# Nanobody recognition of a MerR family regulator

A surface that mixes charged and nonpolar side chains poses two problems at once. A binder must cover the nonpolar atoms closely, yet any charge it shields from water needs a new partner. The site considered here, on a MerR family DNA-binding transcriptional regulator from Actinomycetes, was such a surface: its helices and loops placed arginine, lysine and glutamate beside tryptophan, leucine and valine.

Target sequence: MPNETGYTQDPADELLAIGPTARELQVSVETIRRWDAEGKIRSQRTLGGQRRFRRGDVDELLARLRAGTSS

Starting nanobody: QVQLQESGGGLVQAGSSLRLACAATGSDSSEADIGWYRQAPGKQRGMVAIIPPDGSADYADSVKGRFTISRDNAKNTVYLQMNSLKPEDTATYYCHALPGGGRRSSRYVEIYWGQGTQVTVSS

Modelled complex:
């Protein structure tokens, strides 16, 4: 049941740190950093400058890689 | 666009070696990450190895020490040297490419795939 107290958190907006992101995409943290710099994956930055990756974006990329679909 | 053509698959005995090649063409292929995914029957595609133009390769844990990915930028061709092959390496191997992301309006990375080459490892 959606939370009828007026608040529902969308799981796709969960933010992942770079380590979990790299593990899910089966690449090194260094590759994730390079992909971010090249625009292959999008990140947000915390106030401390650390990268965060949106769950929805990671899941979508992973699904395309696993299914073998071209963009 | 990027177009990818795989070659080099076959049927070999366990312990043998094979070398796969992926010839890449297209305007953005020289700056792409190029690599290999594989898919066994009834399973999803899994990452095997990926190599950017500068040669800093990544490997799945299951192939480290046995497989080596390399890149000949003059031929725009990526190779996967597969040593000490095991029956569990049996799969269709797909070359894939992630071109450079120079387009501000794109929200998603472009992914290109080859048609696949079969590797079968008998015990």
């Amino acid at each position: 049941m959606p939370n009828e107290t007026g608040y529902t958190q969308d799981p796709a907006d969960e933010l992942l740190a770079i380590g979990p992101t790299a593990r899910e995409l089966q690449v090194s943290v260094e590759t994730i950093r390079r992909w971010d710099a090249e625009g292959k994956i999008r990140s947000q930055r915390t106030l401390g400058g650390q990268r965060r990756f949106r769950r929805g974006d990671v899941d979508e990329l992973l699904a395309r890689l696993r299914a073998g679909t071209s963009s | 666009q990027v177009q990818l053509q795989e070659s080099g698959g076959g049927l070999v005995q366990a312990g043998s070696s094979l070398r796969l090649a992926c010839a890449a063409t297209g305007s953005d292929s020289s700056e792409a990450d190029i690599g290999w995914y594989r898919q066994a029957p009834g399973k999803q595609r899994g990452m095997v190895a990926i190599i950017p133009p500068d040669g800093s390769a990544d490997y799945a844990d299951s192939v480290k020490g046995r497989f080596t990915i390399s890149r000949d930028n003059a031929k725009n061709t990526v190779y996967l040297q597969m040593n000490s092959l095991k029956p569990e390496d049996t799969a269709t191997y797909y070359c894939h490419a992630l071109p450079g992301g120079g387009r501000r309006s794109s929200r998603y990375v472009e992914i290109y795939w080859g048609q696949g080459t079969q590797v079968t490892v008998s015990s």

Residues were numbered sequentially along each chain, without an antibody numbering scheme. All structures were modelled, and gains or losses in binding were assessed by computation rather than experiment. Each variant was built from, and compared with, the best design so far, called the parent. Edits always refer to the nanobody.

In the starting model, CDR1 and CDR2 met the target around T31, R34 and W35, while CDR3 lay across target K40, E60 and R64. The nanobody's framework also took part, with M47 against target Q26 and V27, and Y37 and W113 against target L65.

## 1. R107Y

The CDR3 edit R107Y left predicted affinity about the same. The arginine had made no consistent contact, whereas the tyrosine lay against target I41 and R42. This added contact brought no evident benefit, and the parent was retained.

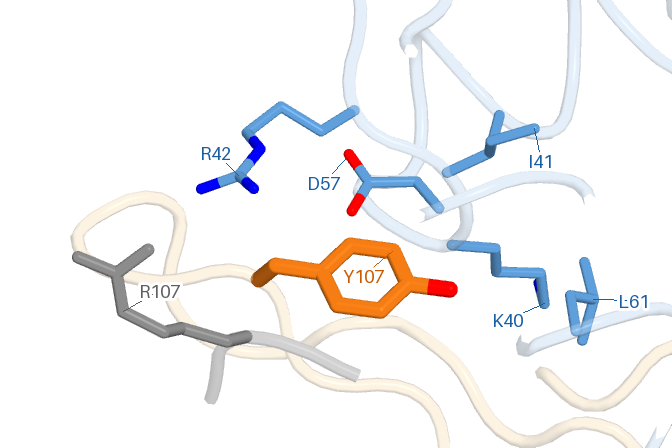
R107Y near target K40, I41, R42, D57 and L61, with the old side chain in gray, the new one in orange and target residues in blue. These views use one predicted model apiece and draw its polar contacts as dashes; the discussion ignores those that don't recur across predictions.

## 2. L98S

With L98S, also in CDR3, predicted affinity decreased. Leucine had rested on target W35 and K40, while serine offered only a backbone hydrogen bond to K40. The loss of nonpolar cover over the indole ring and lysine chain probably outweighed both this bond and a new contact between binder R107 and target R42. The edit was discarded.

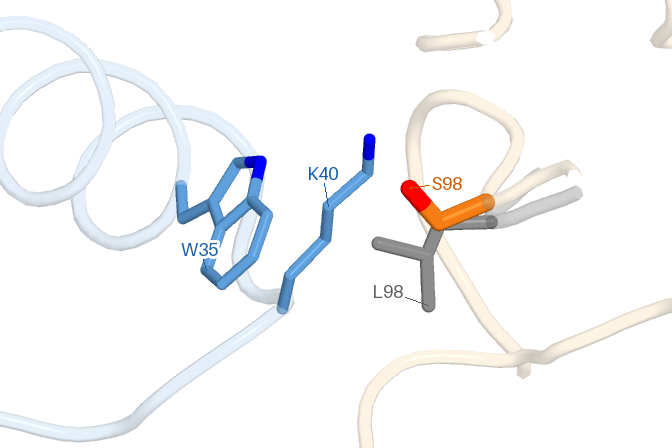
L98S beside target W35 and K40.

## 3. P52F, P99L and Y108L

A variant combining P52F in CDR2 with P99L and Y108L in CDR3 was inferior by the score. Each position kept its neighbor on the target: 52 met R34, 99 grazed K40 and 108 met E60.

Around them, the contacts were rearranged. The salt bridge to target R34 passed from binder D33 to D54, binder S56 gained a hydrogen bond to that arginine, and binder D33 came against target K40. Binder M47 lost its contacts with target Q26. The decline could not be assigned to one edit, and the set was not adopted.

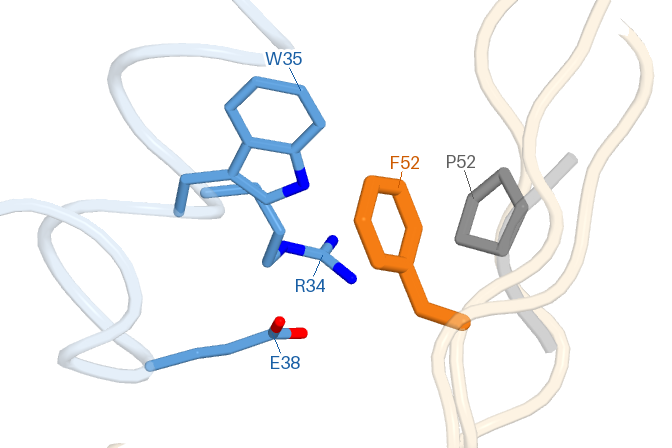
P52F with target R34, W35 and E38.

## 4. D33L

Predicted affinity decreased sharply with D33L in CDR1, and the variant was dropped. The aspartate had formed a salt bridge with target R34 and a hydrogen bond with W35, despite lying near the like charge of target E38. Leucine could supply neither bond, a plausible reason why no reliable binding mode emerged.

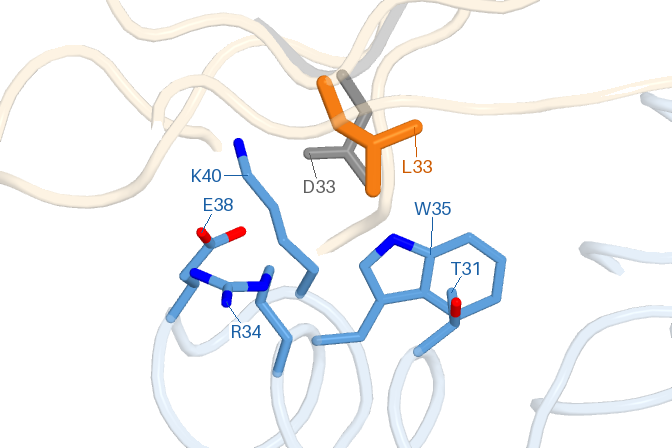
D33L among target T31, R34, W35, E38 and K40.

## 5. E110Q

The CDR3 variant E110Q scored level with the parent, which remained in place. Glutamate had only brushed target R64 and S71, and glutamine settled against S71. The negative charge at this peripheral position apparently contributed little.

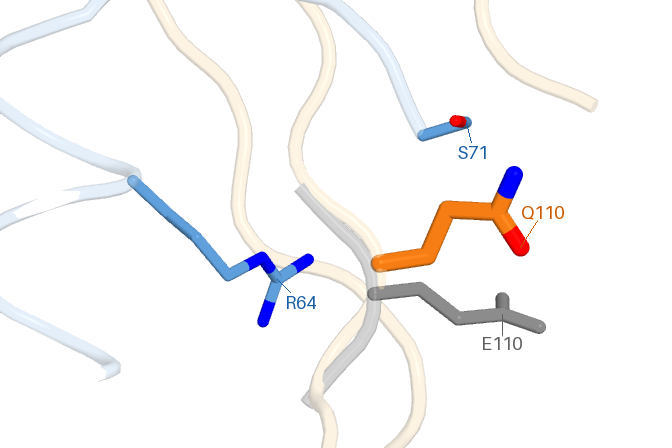
E110Q near target R64 and S71.

## 6. D58F, R107K and Y108P

Together, D58F in CDR2 and R107K and Y108P in CDR3 decreased predicted affinity. Binder D58 had touched target V27 and S28 and formed hydrogen bonds with S28 and T31, whereas phenylalanine lay against target Q26. Binder K107 scarcely reached target K40, and P108 gave up target E60 for a glancing contact with R64.

The whole nanobody shifted. Its D33 left target R34 and W35 to bond with S28 and T31, and its D54 approached the like charge of target E30. Losing the polar contacts at 58 may have prompted the move, but the edits were not separated. None was kept.

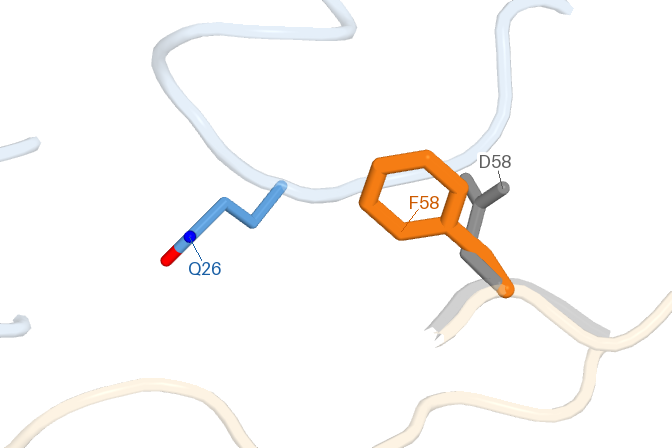
D58F near target Q26, with the old binder superimposed on the new pose.

## 7. L98K, P99S and Y108V

The CDR3 combination L98K, P99S and Y108V was far inferior by the score and was set aside. In the parent, these positions had covered target W35 and K40, grazed K40, and touched E60, respectively. The variant gave no dependable model of the complex. A lysine placed next to target K40 could have been repulsive, although either accompanying edit might also have contributed.

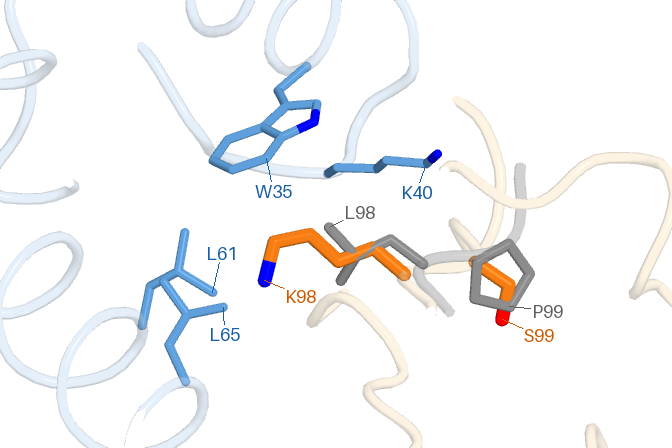
L98K and P99S with target W35, K40, L61 and L65.

## 8. G100R

G100R in CDR3 made no appreciable difference to predicted affinity. Glycine had just reached target K40. Arginine skirted both E38 and K40 without forming a salt bridge, while binder L98 gained a backbone hydrogen bond to K40. The position seemed to have room for a long side chain but little use for this one, and the parent stood.

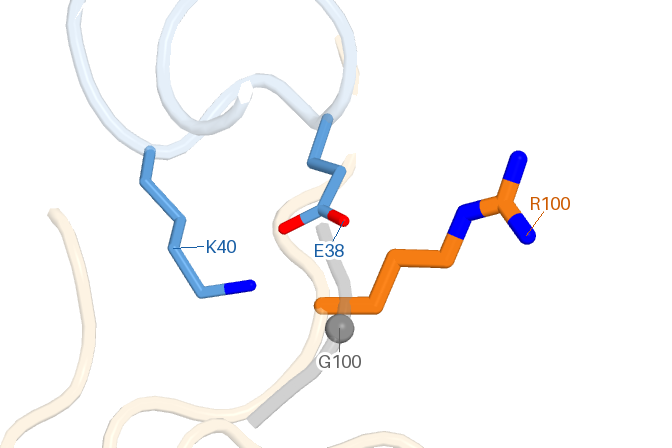
G100R near target E38 and K40.

## 9. I111Y

A large decrease in predicted affinity followed I111Y in CDR3. Isoleucine had fitted against target R64 and L65, with backbone hydrogen bonds to S70 and S71 at the target's C-terminus. With tyrosine, the nanobody could not be placed with confidence. The longer, rigid side chain may have been too bulky for this space, and isoleucine was retained.

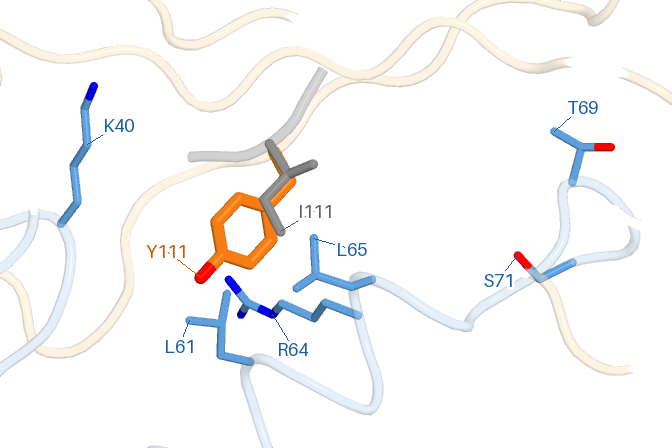
I111Y among target K40, L61, R64, L65, T69 and S71.

## 10. D33K

The charge reversal D33K was markedly inferior by the score and was not kept. Lysine might in principle have paired with target E38, but it removed the aspartate's bonds to R34 and W35 and brought a positive charge toward target R34 and K40. As with leucine, no credible complex resulted, suggesting that those bonds mattered more than relief of the repulsion from E38.

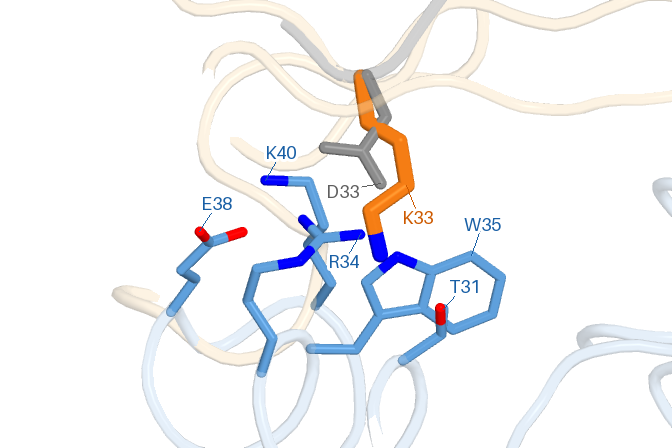
D33K with target T31, R34, W35, E38 and K40, the variant being superimposed on the earlier design's pose.

## 11. Y108F

Predicted affinity held steady with Y108F in CDR3. Tyrosine had leaned on target E60, and phenylalanine touched D57, E60 and R64. The hydroxyl appeared dispensable in this arrangement, but the broader contact gave no advantage, so the parent was unchanged.

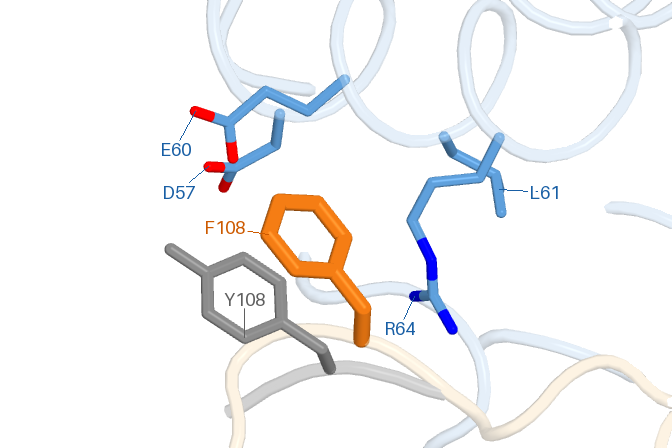
Y108F beside target D57, E60, L61 and R64.

## 12. D33V

D33V greatly decreased predicted affinity and was discarded. Valine was closer in size to aspartate than leucine or lysine had been, yet it too left the binding mode unresolved. Excess bulk was therefore an unlikely common cause. All three replacements lacked the carboxylate that had engaged target R34 and W35.

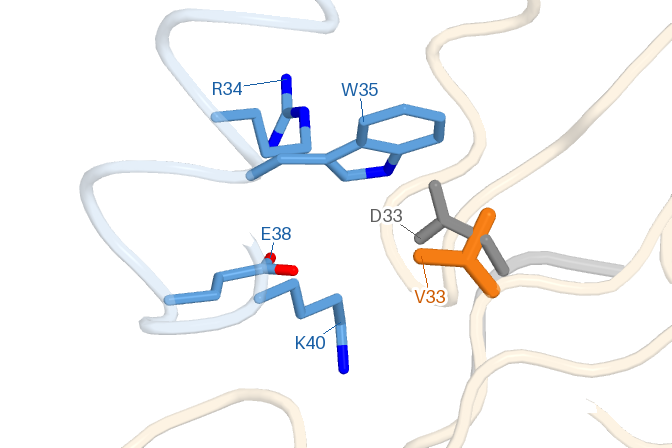
D33V among target R34, W35, E38 and K40.

## 13. D58A

The single edit D58A was inferior by the score. Alanine made no lasting contact where aspartate had bonded to the backbone and side chain of target S28 and to T31. Binder M47 also lost its hydrogen bond to target Q26, and binder L98 its packing on K40, although binder V109 gained contact with L61. In agreement with the variant carrying phenylalanine here, the result suggested that a hydrogen bond acceptor at 58 helped seat the nanobody. Aspartate stayed.

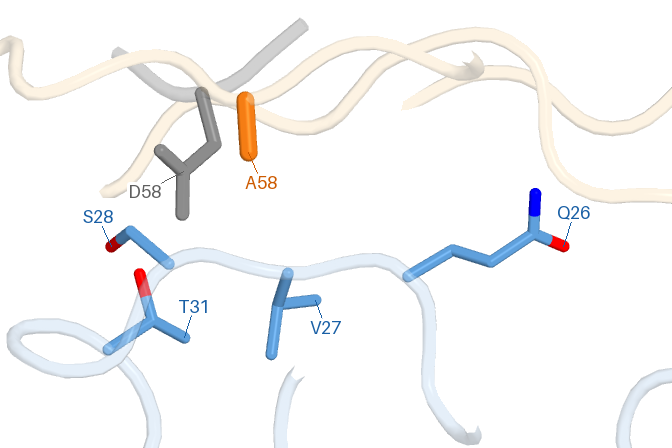
D58A with target Q26, V27, S28 and T31.

## 14. P52F

With P52F alone, predicted affinity increased. Proline had touched only target R34, whereas the phenyl ring covered both T31 and R34 on the same helix. Binder I50 also came against target W35. As in variant 3, binder D54 took over the R34 salt bridge from D33, and binder S56 added a hydrogen bond.

Wider coverage of the helix and better pairing of its arginine probably outweighed the loss of packing between binder M47 and target Q26 and of a hydrogen bond from binder W113 to target T69. This variant became the parent.

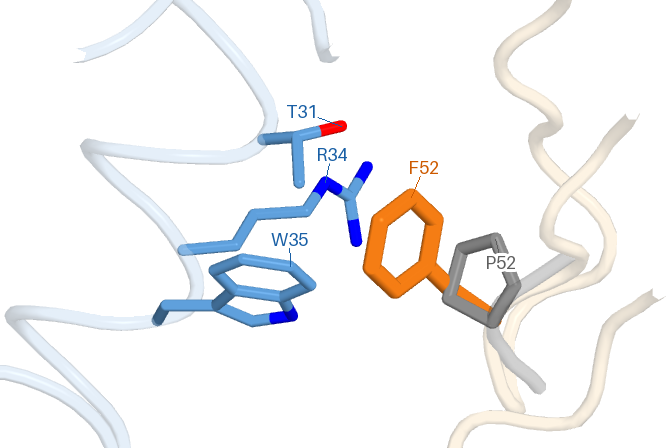
P52F against target T31, R34 and W35.

## 15. V109T

V109T in CDR3 decreased predicted affinity and was not carried forward. Threonine preserved valine's packing on target K40 and its backbone hydrogen bond to R64, and binder Y108 even gained contact with R64. The contacts thus did not explain the decline. One possibility was the cost of shielding a hydroxyl from water where a methyl group had been.

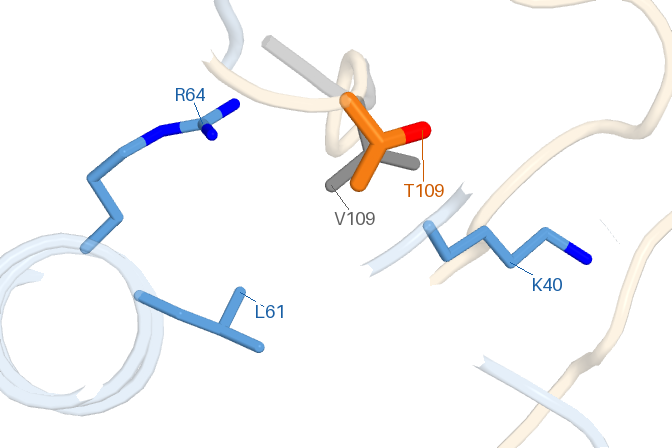
V109T with target K40, L61 and R64.

## 16. Y108W

The Y108W variant was on a par with the parent by the score. Tryptophan kept the contact with target E60 and extended it to R64. As with phenylalanine, spreading a ring over more of this charged helix face seemed to earn little, and tyrosine was left in place.

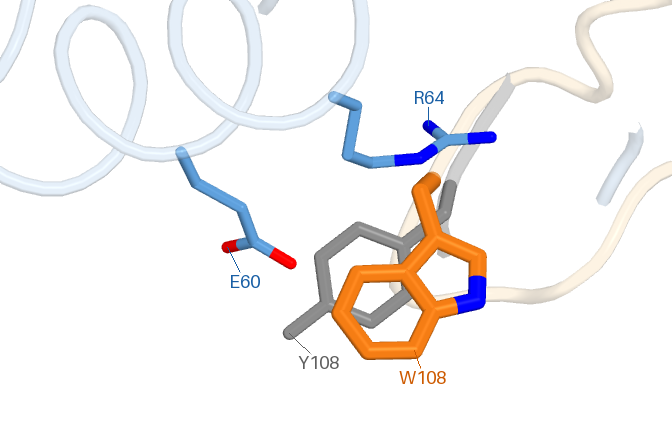
Y108W beside target E60 and R64.

## 17. P99L, G100P and R107Y

The combination of P99L, G100P and R107Y was superior by the score and became the parent. Position 99 still only grazed target K40, but proline at 100 now pressed against it. Binder R107, which in the preceding parent had made a backbone hydrogen bond to target R42 while lying near its positive charge, gave way to a tyrosine on target E60 and R64. Binder Y108 moved over to target K40 and R42, forming a hydrogen bond with the latter, and binder L98 lost its packing and backbone bond to K40.

Relief of charge repulsion and a stiffer loop were both plausible contributions. No single edit could be credited, particularly as R107Y alone had been neutral in the starting design.

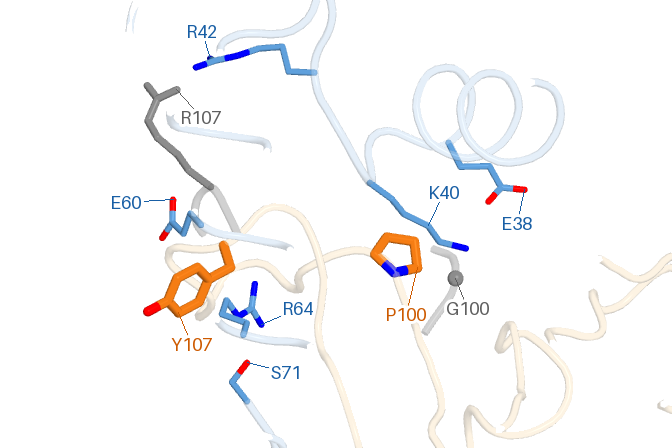
R107Y and G100P with target E38, K40, R42, E60, R64 and S71.

## 18. F52L

Predicted affinity decreased steeply with F52L, so phenylalanine was retained. Leucine still touched target R34 but, like the original proline, missed T31. Binder Y108 also lost contact with target K40, while binder D58 gained one with V27. Nonpolar character alone seemed insufficient at 52, where a flat ring could span both helix residues, although these modest contact changes did not fully account for the size of the decline.

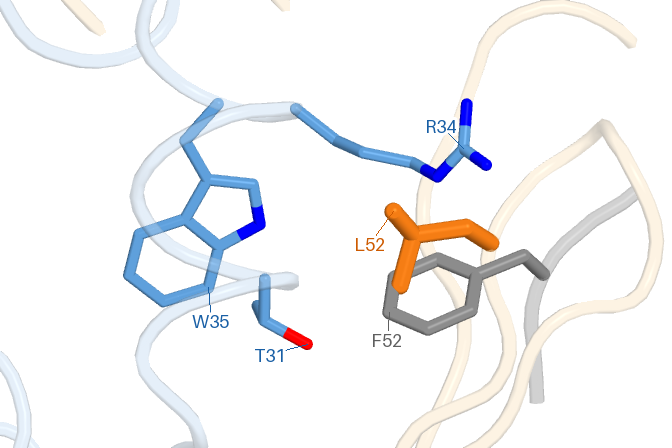
F52L with target T31, R34 and W35.

## 19. Y108L

On this parent, Y108L increased predicted affinity and was adopted. Leucine gave up the tyrosine's hydrogen bond to target R42 but lay along K40, I41 and R42. Binder L98 regained contact with target K40, while binder R45 lost its packing on R66.

A branched aliphatic side chain apparently fitted this target loop better than the ring had. In variant 3, the same leucine had faced target E60 and had different companion edits, so its value may have depended on the rearranged CDR3.

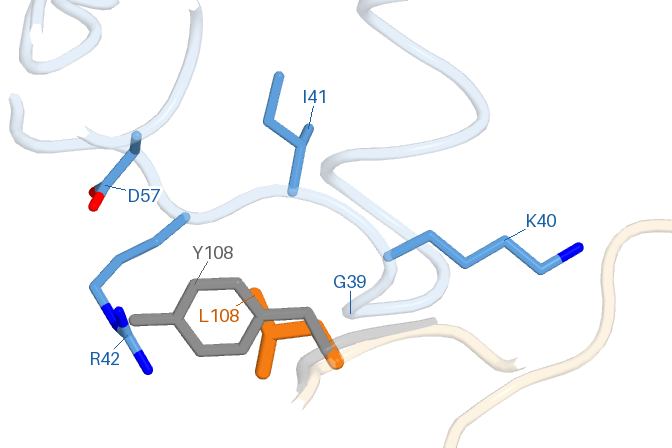
Y108L with target G39, K40, I41, R42 and D57.

## The resulting design

Variant 19 was the best design overall. It carried P52F, P99L, G100P, R107Y and Y108L, had a confidently modelled interface, and was far superior to the starting nanobody by the score.

Final sequence: QVQLQESGGGLVQAGSSLRLACAATGSDSSEADIGWYRQAPGKQRGMVAIIFPDGSADYADSVKGRFTISRDNAKNTVYLQMNSLKPEDTATYYCHALLPGGRRSSYLVEIYWGQGTQVTVSS

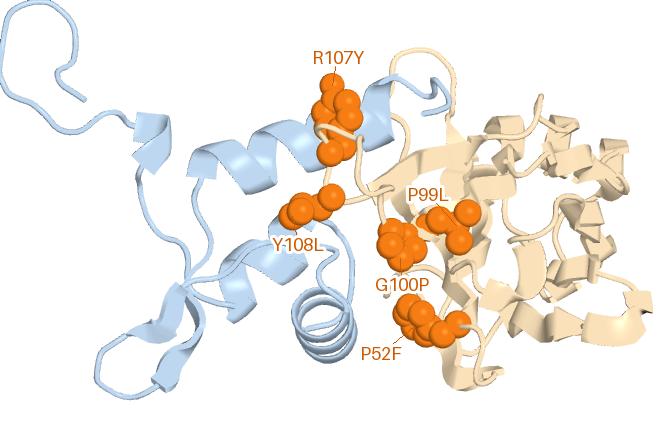
The final complex, with the target in pale blue, the binder in pale orange and side chains that differ from the start as orange spheres.

## What the target favored

Around target S28 to W35, the predictions favored an aromatic ring among short polar side chains. Binder F52 covered target T31 and R34, while binder D54 and S56 paired with the arginine. Aspartate was preferred at binder 58, where it bonded to target S28 and T31, and especially at 33, where it finally engaged target W35 and K40.

From target K40 to L65, the predictions favored mostly compact nonpolar side chains. Binder L98, P100, L108 and V109 gathered around target K40, and I111 fitted against target R64 and L65. Binder Y107 covered target E60 and R64, although its benefit, like that of L99 and P100, was seen only in combination. Framework residues Y37, Q44, M47 and W113 completed the modelled interface but were never varied.

The predictions argued against removing either aspartate at 33 or 58, placing serine at 98 or threonine at 109, and using leucine at 52 or tyrosine at 111. They were indifferent to arginine at 100, glutamine at 110 and alternative rings at 108. Additional contact alone was often unrewarded, and the preferred side chains were those whose shape and polarity appeared to match the target atoms they faced.